# Designing an antibody against a McjB domain

The target is the Sphingomonas microcin J25-processing protein McjB C-terminal domain-containing protein: MPFRTLCLQQAIAARTMLARRGINSVLHLGVRDPTDTALETHAWLDVGGLNVTGYPIDPALIEVGHFV

The starting binder is an antibody Fv, numbered sequentially along each chain: VH: QVQLQESGPGLVKPSQTLSLTCSFSGFSLSTRSIGVGWIRQPSGKGLEWLAYIGYGDYTEYNPSLKSRLTISKDTSKNQVSLKITSVTAADTAVYFCAREYLLIYDYWGQGTLVTVSS VL: DIQMTQSTSSLSASVGDRVTITCRASQRVDNFLAWYQQKPGKAVKLLIYYASNLQSGVPSRFSGSGSGTDYTLTISSLQQEDFATYFCQQSHSDLTTFGQGTKLEIK

Predicted structure:
């Protein structure tokens, strides 16, 4: 699914821009069903509670990791 | 209270260097996540971003103008300066400085008009 | 470079009207979109940041929406003080760019 790759690339690009300005961001990773071998994945980025990329989030997604 | 104020020469002759100063209060450029940018607006036209300076001396320039721009700061004086070399009539505009916080320009100065005329 | 297009340069409306102003990006800008208000002789004012967040001190009649490449600023009930020029801005790339502006005039 090429869409999932694009949302991660956008979140990483945004995180890099913010880091150059000294801004800490949180990158989140989610899946719809972590037991399914055909994973649906999504990435989103927050700064201090502000929604930067990847919003709105499908409420059916399960966050499986985040990077500070 | 965050405030910014631009000062400049008012009138500059073609081919000379335009020097602008932004004096600000209510924040410091030693603070992470905060920087100052310059934006200009020719009469009756839209806004054009010029340059940014912020934390750790990080700078960005509009690539179409980069060869003519220099942005600098004096953190102890709460000032940011912009120089534009080799000016022409196309550089006539109102020049704004603005605080950038979290990639957003949340406070702006009122602008200073610079006219390039022989 | 990401170009921001506000297809309408001028809008006429009356006090009390619901007004929408649109902005289209040449590439996805996701939530890196802001809306500004400019009045002659005044400092530019931030209205909306990250596409839909209302800046502190801005009246609740202003709202932002959109995603990807298409964004809208809405004024739900236009007031006399809202006649101004409105700009969108993207900050998704290293080169920040603004829309051309939409002037909102009294009918």
């Amino acid at each position: 699914m090429p869409f999932r790759t694009l949302c991660l690339q956008q979140a990483i690009a945004a995180r890099t821009m913010l880091a150059r300005r000294g801004i800490n961001s949180v990158l989140h990773l989610g899946v719809r069903d972590p037991t399914d071998t055909a994973l649906e994945t999504h990435a989103w980025l927050d700064v201090g509670g502000l929604n930067v990329t990847g919003y709105p989030i499908d409420p059916a997604l399960i966050e499986v990791g985040h990077f500070v | 209270q965050v405030q910014l104020q631009e000062s400049g020469p008012g009138l500059v002759k073609p081919s000379q260097t335009l020097s602008l100063t932004c004096s600000f209060s209510g924040f410091s450029l030693s603070t992470r996540s905060i920087g100052v940018g310059w934006i200009r607006q020719p009469s009756g036209k839209g806004l054009e971003w010029l340059a940014y300076i912020g934390y750790g001396d990080y700078t960005e320039y509009n690539p179409s103008l980069k060869s003519r721009l220099t942005i600098s700061k004096d953190t102890s004086k709460n000032q940011v300066s912009l120089k534009i070399t080799s000016v022409t009539a196309a550089d006539t505009a109102v020049y704004f400085c603005a605080r950038e916080y979290l990639l957003i320009y949340d406070y702006w100065g009122q602008g200073t008009l610079v006219t390039v005329s022989s | 470079d990401i170009q921001m297009t506000q297809s309408t340069s001028s809008l006429s409306a009356s006090v009390g009207d619901r007004v929408t102003i649109t902005c289209r990006a040449s590439q996805r800008v996701d939530n890196f979109l802001a809306w500004y208000q400019q009045k002659p002789g005044k400092a530019v004012k931030l209205l909306i940041y990250y596409a839909s967040n209302l800046q502190s001190g801005v009246p609740s009649r202003f709202s932002g929406s959109g995603s990807g490449t298409d964004y809208t600023l809405t004024i739900s009930s236009l007031q006399q003080e809202d006649f101004a020029t409105y700009f969108c801005q993207q900050s998704h790339s290293d080169l920040t760019t603004f829309g051309q502006g939409t002037k909102l005039e009294i009918k």

The target site combines helical residues, including Gln10, Met17, Leu18, Arg20 and Arg21, with loop residue Ile23 and strand residues Val47, Leu50 and Val52. All structures and outcomes here come from computation, not measurement.

## Heavy-chain Tyr55Ser, light-chain Asp30Leu and Phe32Trp

The first design puts serine in place of heavy-chain Tyr55, leucine in place of light-chain Asp30 and tryptophan in place of light-chain Phe32. The starting antibody cannot be placed reliably on the target, so its residues' contacts are unknown. Neither design is predicted to be the better binder. Placement remains uncertain, and the start is kept.

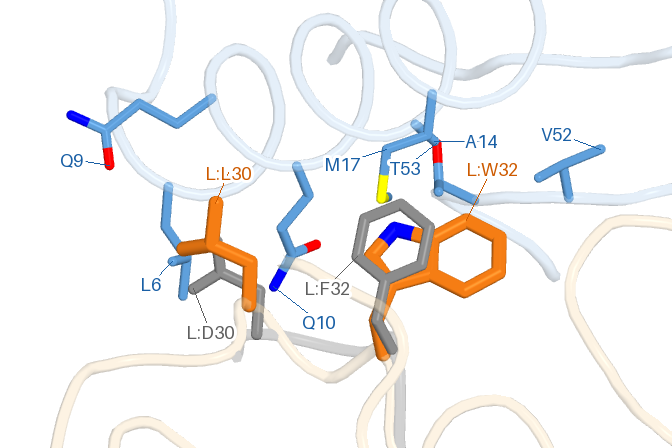
Light-chain Phe32Trp and Asp30Leu (old side chains gray, new orange) appear near target Gln10, Met17 and Val52 (blue), with the old binder overlaid on the new pose. Here and below, any dashes link polar atoms that lie close in one sampled model; the discussion ignores those that don't recur across predictions.

## Heavy-chain Tyr58Leu and Leu103Tyr, light-chain Asp94Ser

Leucine goes in place of heavy-chain Tyr58, tyrosine in place of heavy-chain Leu103 and serine in place of light-chain Asp94. For predicted binding, the swaps are about neutral, and are dropped. The tyrosine lies against target Met17, Leu18 and Arg21, hydrogen-bonding to Arg20, Arg21 and the Met17 backbone. The leucine grazes both arginines, and the serine only Arg20. Plausible contacts need not mean a gain.

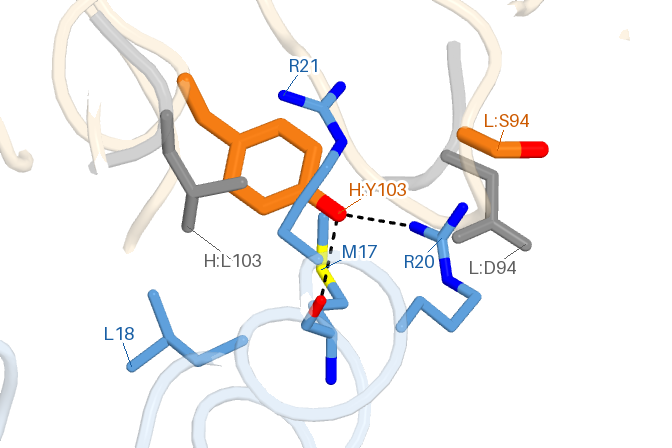
Heavy-chain Leu103Tyr and light-chain Asp94Ser appear with target Met17, Leu18, Arg20 and Arg21.

## Heavy-chain Leu102Phe, light-chain His92Tyr

With phenylalanine in place of heavy-chain Leu102 and tyrosine in place of light-chain His92, the target is predicted to be engaged worse than by the start. No dependable structure explains why.

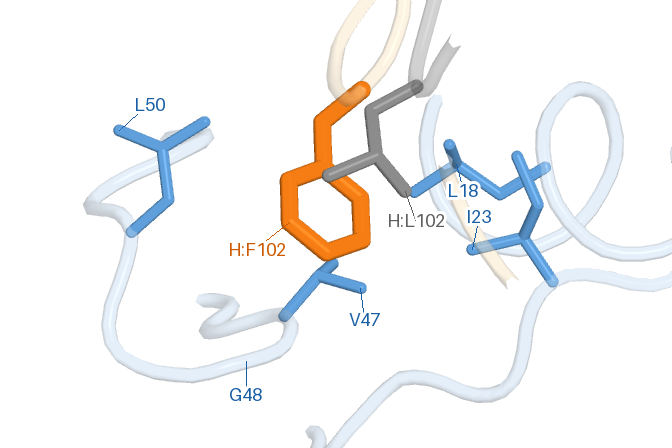
Heavy-chain Leu102Phe appears with target Leu18, Ile23, Val47 and Leu50.

## Heavy-chain Leu103Glu, light-chain Ser93Trp

Next come glutamate in place of heavy-chain Leu103 and tryptophan in place of light-chain Ser93. Of this design and the start, the better predicted binder is the start. Burying a charge could be costly, but the placement is too uncertain to blame either swap.

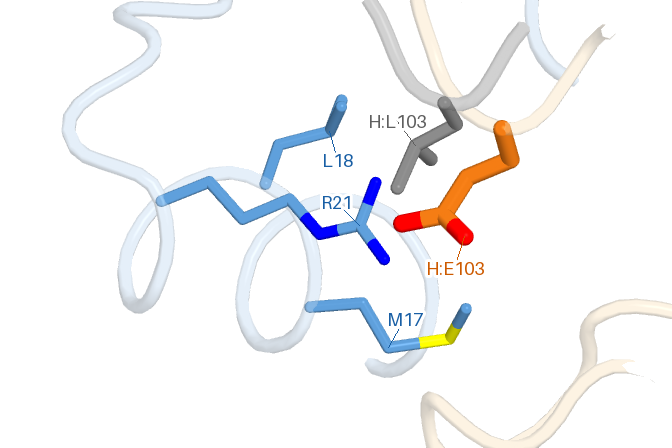
Heavy-chain Leu103Glu appears with target Met17, Leu18 and Arg21.

## Light-chain Asp30Glu

Glutamate in place of light-chain Asp30 lengthens an acidic side chain. As far as predicted binding goes, the swap is about neutral. The glutamate only brushes target Gln10, and the start stays.

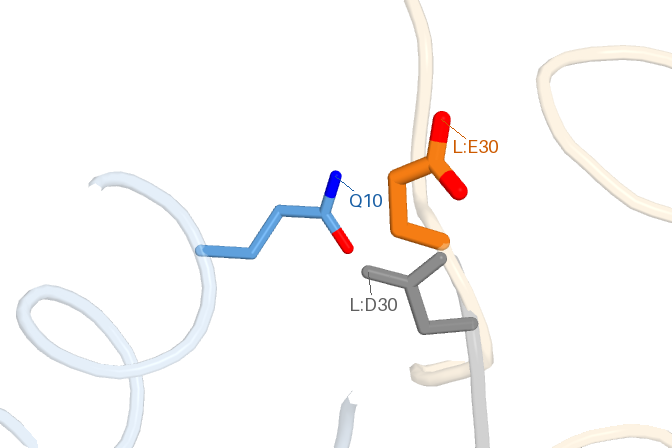
Light-chain Asp30Glu appears with target Gln10.

## Heavy-chain Leu102Tyr and Leu103Phe

In the third heavy-chain binding loop, tyrosine goes in place of Leu102 and phenylalanine in place of Leu103. The target is predicted to be engaged better, making this the best design so far.

The tyrosine rests against target Ile23, Val47, Gly48 and Leu50, and the phenylalanine against Leu18, Arg20, Arg21 and Ile23. Broad rings probably cover this largely nonpolar patch more fully than leucines, though the credit belongs to the pair.

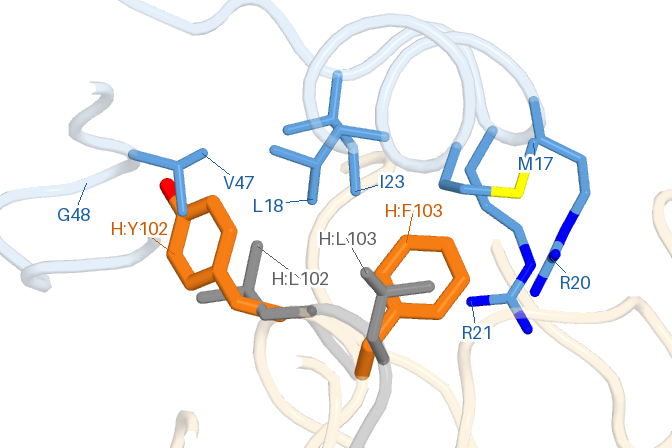
Heavy-chain Leu102Tyr and Leu103Phe appear with target Leu18, Arg21, Ile23 and Val47.

## Heavy-chain Arg32Lys, light-chain Phe32Leu

Lysine goes in place of heavy-chain Arg32, which contacts target Gly22, and leucine in place of light-chain Phe32, which covers target Ala14, Met17, Leu18 and Val52. Of the two designs, the better predicted binder is the best so far. The variant has no reliable placement, leaving the cause unresolved.

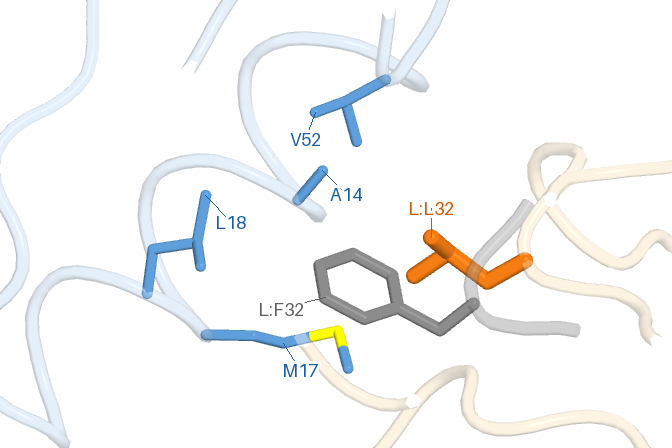
Light-chain Phe32Leu appears with target Ala14, Met17, Leu18 and Val52.

## Heavy-chain Gly56Arg and Tyr102Phe, light-chain Phe32Leu

Leucine in place of light-chain Phe32 returns with two heavy-chain swaps: arginine in place of Gly56, which has no consistent contact, and phenylalanine in place of Tyr102, which meets target Ile23, Val47, Gly48 and Leu50. For predicted binding, the combination is highly beneficial, and all three swaps carry forward.

The antibody shifts. Heavy-chain Phe102 sits against target Leu18, Val47, Leu50 and Val52, while the leucine meets target Gln10 and Ala13 and the arginine skims Gly22. Heavy-chain Arg32 moves to target Val47, and heavy-chain Tyr55 and Tyr58 gain target Ile23 and Arg20, respectively. Heavy-chain Glu60 loses its salt bridge to target Arg21, and light-chain Asn31 its hydrogen bond to the target Val52 backbone.

Removing the hydroxyl may let the ring settle among nonpolar side chains. Yet heavy-chain Phe102 and light-chain Leu32 each appear in an earlier losing design, so context evidently matters.

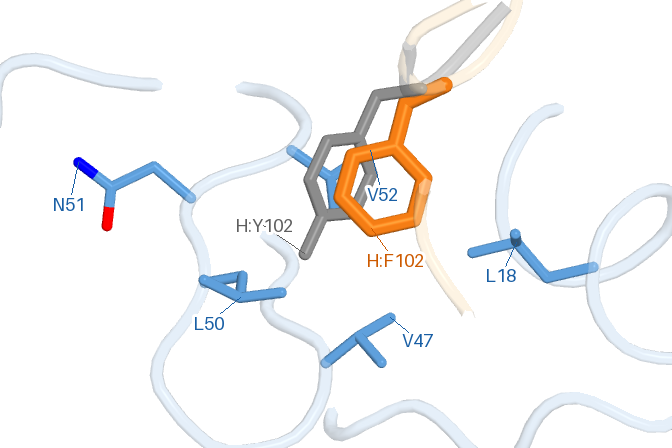
Heavy-chain Tyr102Phe appears with target Leu18, Val47, Leu50 and Val52, the old binder overlaid on the new pose.

## Heavy-chain Arg32Ile

Isoleucine goes in place of heavy-chain Arg32, now against target Val47. The target is predicted to be engaged about as well as before, so arginine stays. Isoleucine contacts target Ile23 and Val47, suggesting that this position needs no charge.

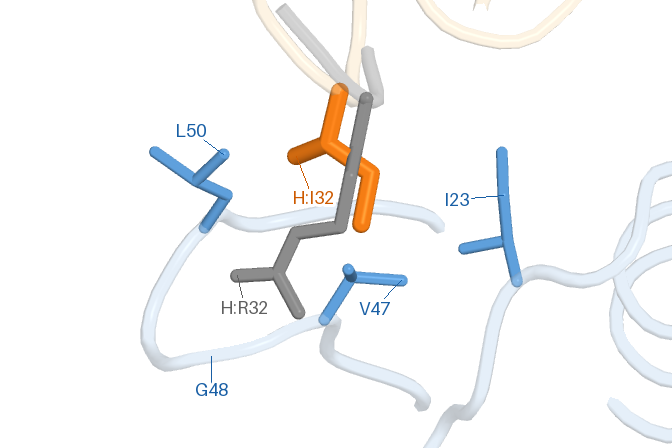
Heavy-chain Arg32Ile appears with target Ile23, Val47, Gly48 and Leu50.

## Heavy-chain Tyr52Gln, light-chain Arg28Thr and Ser91Leu

Glutamine goes in place of heavy-chain Tyr52, which lies against target Arg21 and hydrogen-bonds to it. The light chain takes threonine in place of Arg28, which hydrogen-bonds to target Gln9, and leucine in place of Ser91, which grazes target Met17. The better predicted binder, by far, is the best design so far. The variant cannot be placed reliably; lost hydrogen bonds or crowding by leucine could contribute.

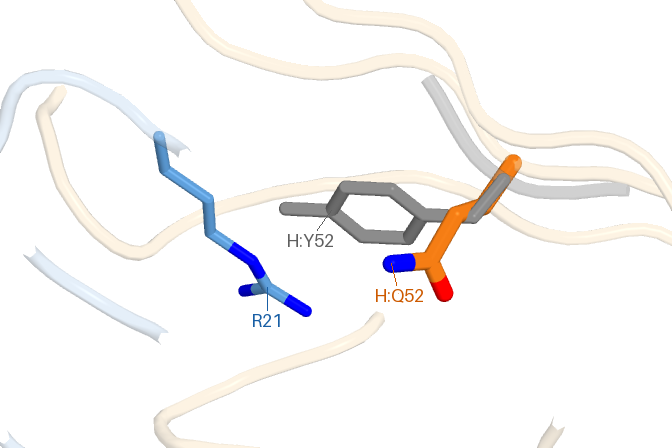
Heavy-chain Tyr52Gln appears with target Arg21, overlaid on the earlier design's pose.

## Light-chain His92Leu

Leucine goes in place of light-chain His92, which lightly contacts target Ala13 and Met17. For predicted binding, the swap is strongly detrimental, and the placement becomes uncertain. Such faint contacts do not explain so large a loss.

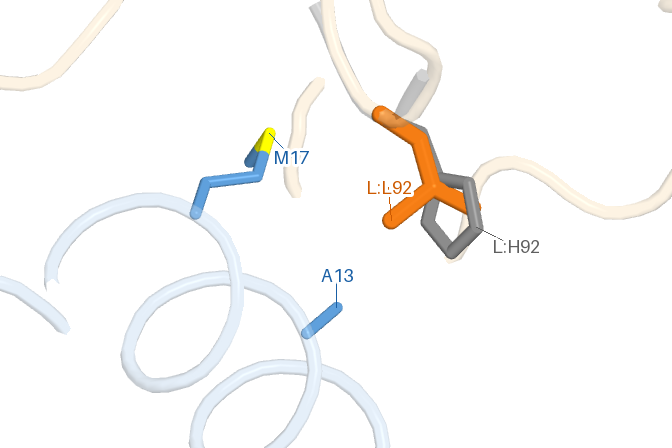
Light-chain His92Leu appears with target Ala13 and Met17, overlaid on the earlier design's pose.

## Light-chain Asp30Asn, Tyr50Phe and Asp94Lys

The light chain takes asparagine in place of Asp30, which contacts target Gln9; phenylalanine in place of Tyr50, which contacts target Val52 and Thr53; and lysine in place of Asp94, which forms a salt bridge with target Arg20. The target is predicted to be engaged worse than by the best design so far.

The antibody shifts, bringing asparagine against target Gln10 and Ala13, and phenylalanine against Met17 and Val52. Heavy-chain Glu60 regains its salt bridge, but heavy-chain Tyr55 and Tyr58 lose target Ile23 and Arg20. The lysine scarcely reaches Arg20, and its reversed charge is a plausible, though not isolated, cause.

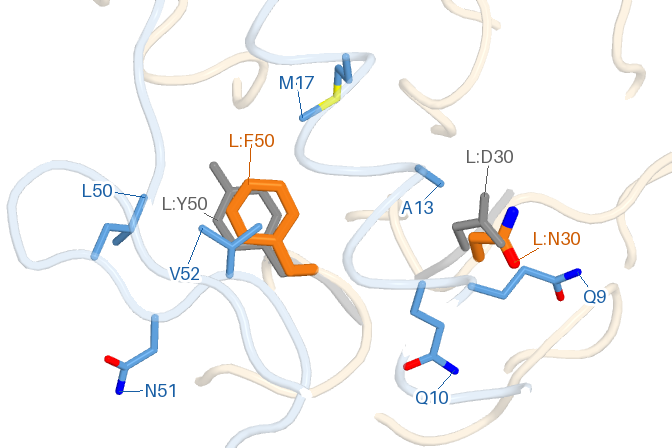
Light-chain Tyr50Phe and Asp30Asn appear with target Gln10, Ala13, Met17 and Val52, the old binder overlaid on the new pose.

## Heavy-chain Tyr52Arg

Arginine goes in place of heavy-chain Tyr52, the partner of target Arg21. Of the two designs, the best so far is much the better predicted binder. The variant lacks a dependable placement. Like glutamine, arginine removes a ring that probably supports target Arg21, and it may add repulsion.

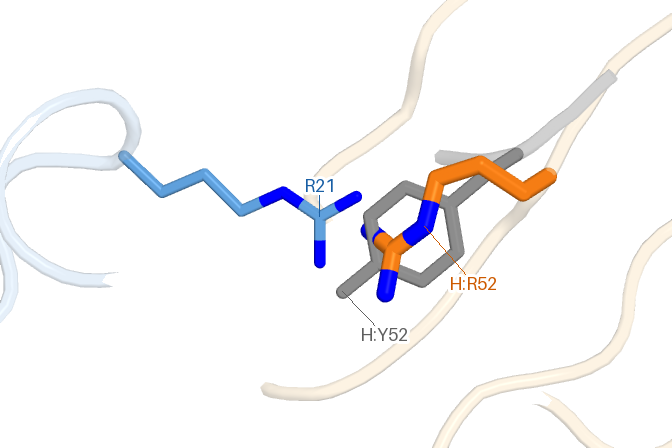
Heavy-chain Tyr52Arg appears with target Arg21.

## Light-chain Ser91Ala

Alanine goes in place of light-chain Ser91, which just reaches target Met17. For predicted binding, the swap is beneficial, and it carries forward.

Alanine also only grazes Met17. Light-chain Asp30 gains contact and a backbone hydrogen bond with target Gln10, while light-chain Leu32 and Ser67 lose target Ala13 and Leu6, respectively. The benefit seems indirect: a small nonpolar residue may help neighboring loops settle where leucine might crowd them.

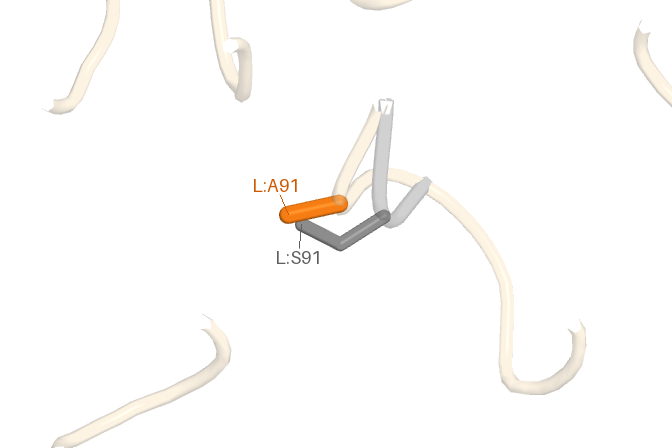
Light-chain Ser91Ala appears with no target residue near enough to draw.

## Heavy-chain Ser33Val, Glu100Asp and Phe102Ile

The heavy chain takes valine in place of Ser33, which brushes target Leu50; aspartate in place of Glu100, which forms a salt bridge with target Arg21; and isoleucine in place of Phe102, which covers target Leu18, Val47, Leu50 and Val52. The target is predicted to be engaged far worse than by the best design so far.

Aspartate keeps the bridge and valine skims target Ile23 and Val47, but isoleucine reaches only Val47 and Leu50. The antibody shifts, and heavy-chain Tyr52 loses its hydrogen bond to target Arg21. Reduced nonpolar coverage is a likely contributor.

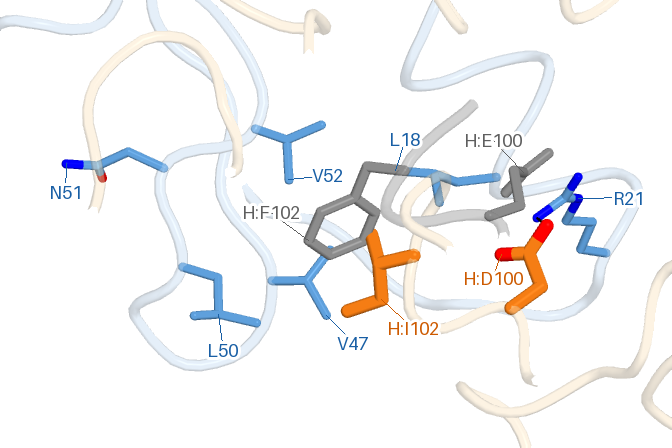
Heavy-chain Phe102Ile and Glu100Asp appear with target Leu18, Arg21, Val47, Leu50 and Val52.

## Heavy-chain Phe103Tyr

Tyrosine goes in place of heavy-chain Phe103, which rests against target Ala14, Met17, Leu18 and Arg21. For predicted binding, the swap is strongly detrimental, and no reliable placement remains. The hydroxyl may not fit this arrangement. Its earlier tolerance comes in a different design, compared only with the poorly placed start.

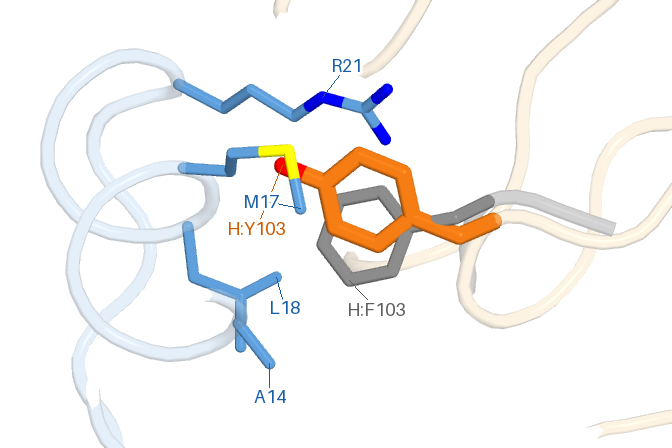
Heavy-chain Phe103Tyr appears with target Ala14, Met17, Leu18 and Arg21, overlaid on the earlier design's pose.

## The resulting design

The best design overall carries heavy-chain Arg56, Phe102 and Phe103 with light-chain Leu32 and Ala91. It is predicted to bind far better than the start, through a confidently modelled interface.

Its sequence is: VH: QVQLQESGPGLVKPSQTLSLTCSFSGFSLSTRSIGVGWIRQPSGKGLEWLAYIGYRDYTEYNPSLKSRLTISKDTSKNQVSLKITSVTAADTAVYFCAREYFFIYDYWGQGTLVTVSS VL: DIQMTQSTSSLSASVGDRVTITCRASQRVDNLLAWYQQKPGKAVKLLIYYASNLQSGVPSRFSGSGSGTDYTLTISSLQQEDFATYFCQQAHSDLTTFGQGTKLEIK

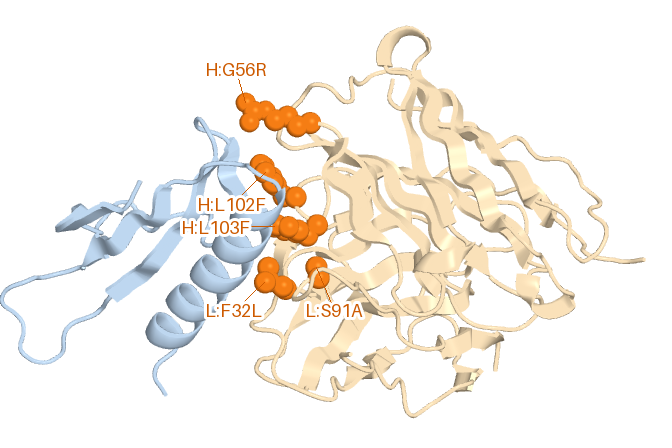
The whole complex shows the target in pale blue and the binder in pale orange, with changed side chains as orange spheres.

## What this target wants

The predictions favor phenylalanines at heavy-chain positions 102 and 103, spanning the target's nonpolar surface from Met17 and Leu18 to Val47, Leu50 and Val52. They also favor keeping partners for the target's arginines: heavy-chain Tyr52 and acidic Glu100 for Arg21, acidic light-chain Asp94 for Arg20, and heavy-chain Tyr58 against both.

Around this core, light-chain residues 30 to 32 meet target Gln10, and light-chain Tyr50 covers target Val52 and Thr53. Alanine is favored at light-chain 91 and histidine at 92, while heavy-chain 32 accepts arginine or isoleucine.

The predictions argue against tyrosine at heavy-chain 103 in this interface, arginine at heavy-chain 52 and leucine at light-chain 92. Less certainly, because the swaps come in groups, they disfavor losing the ring at heavy-chain 102 or placing a positive charge opposite target Arg20.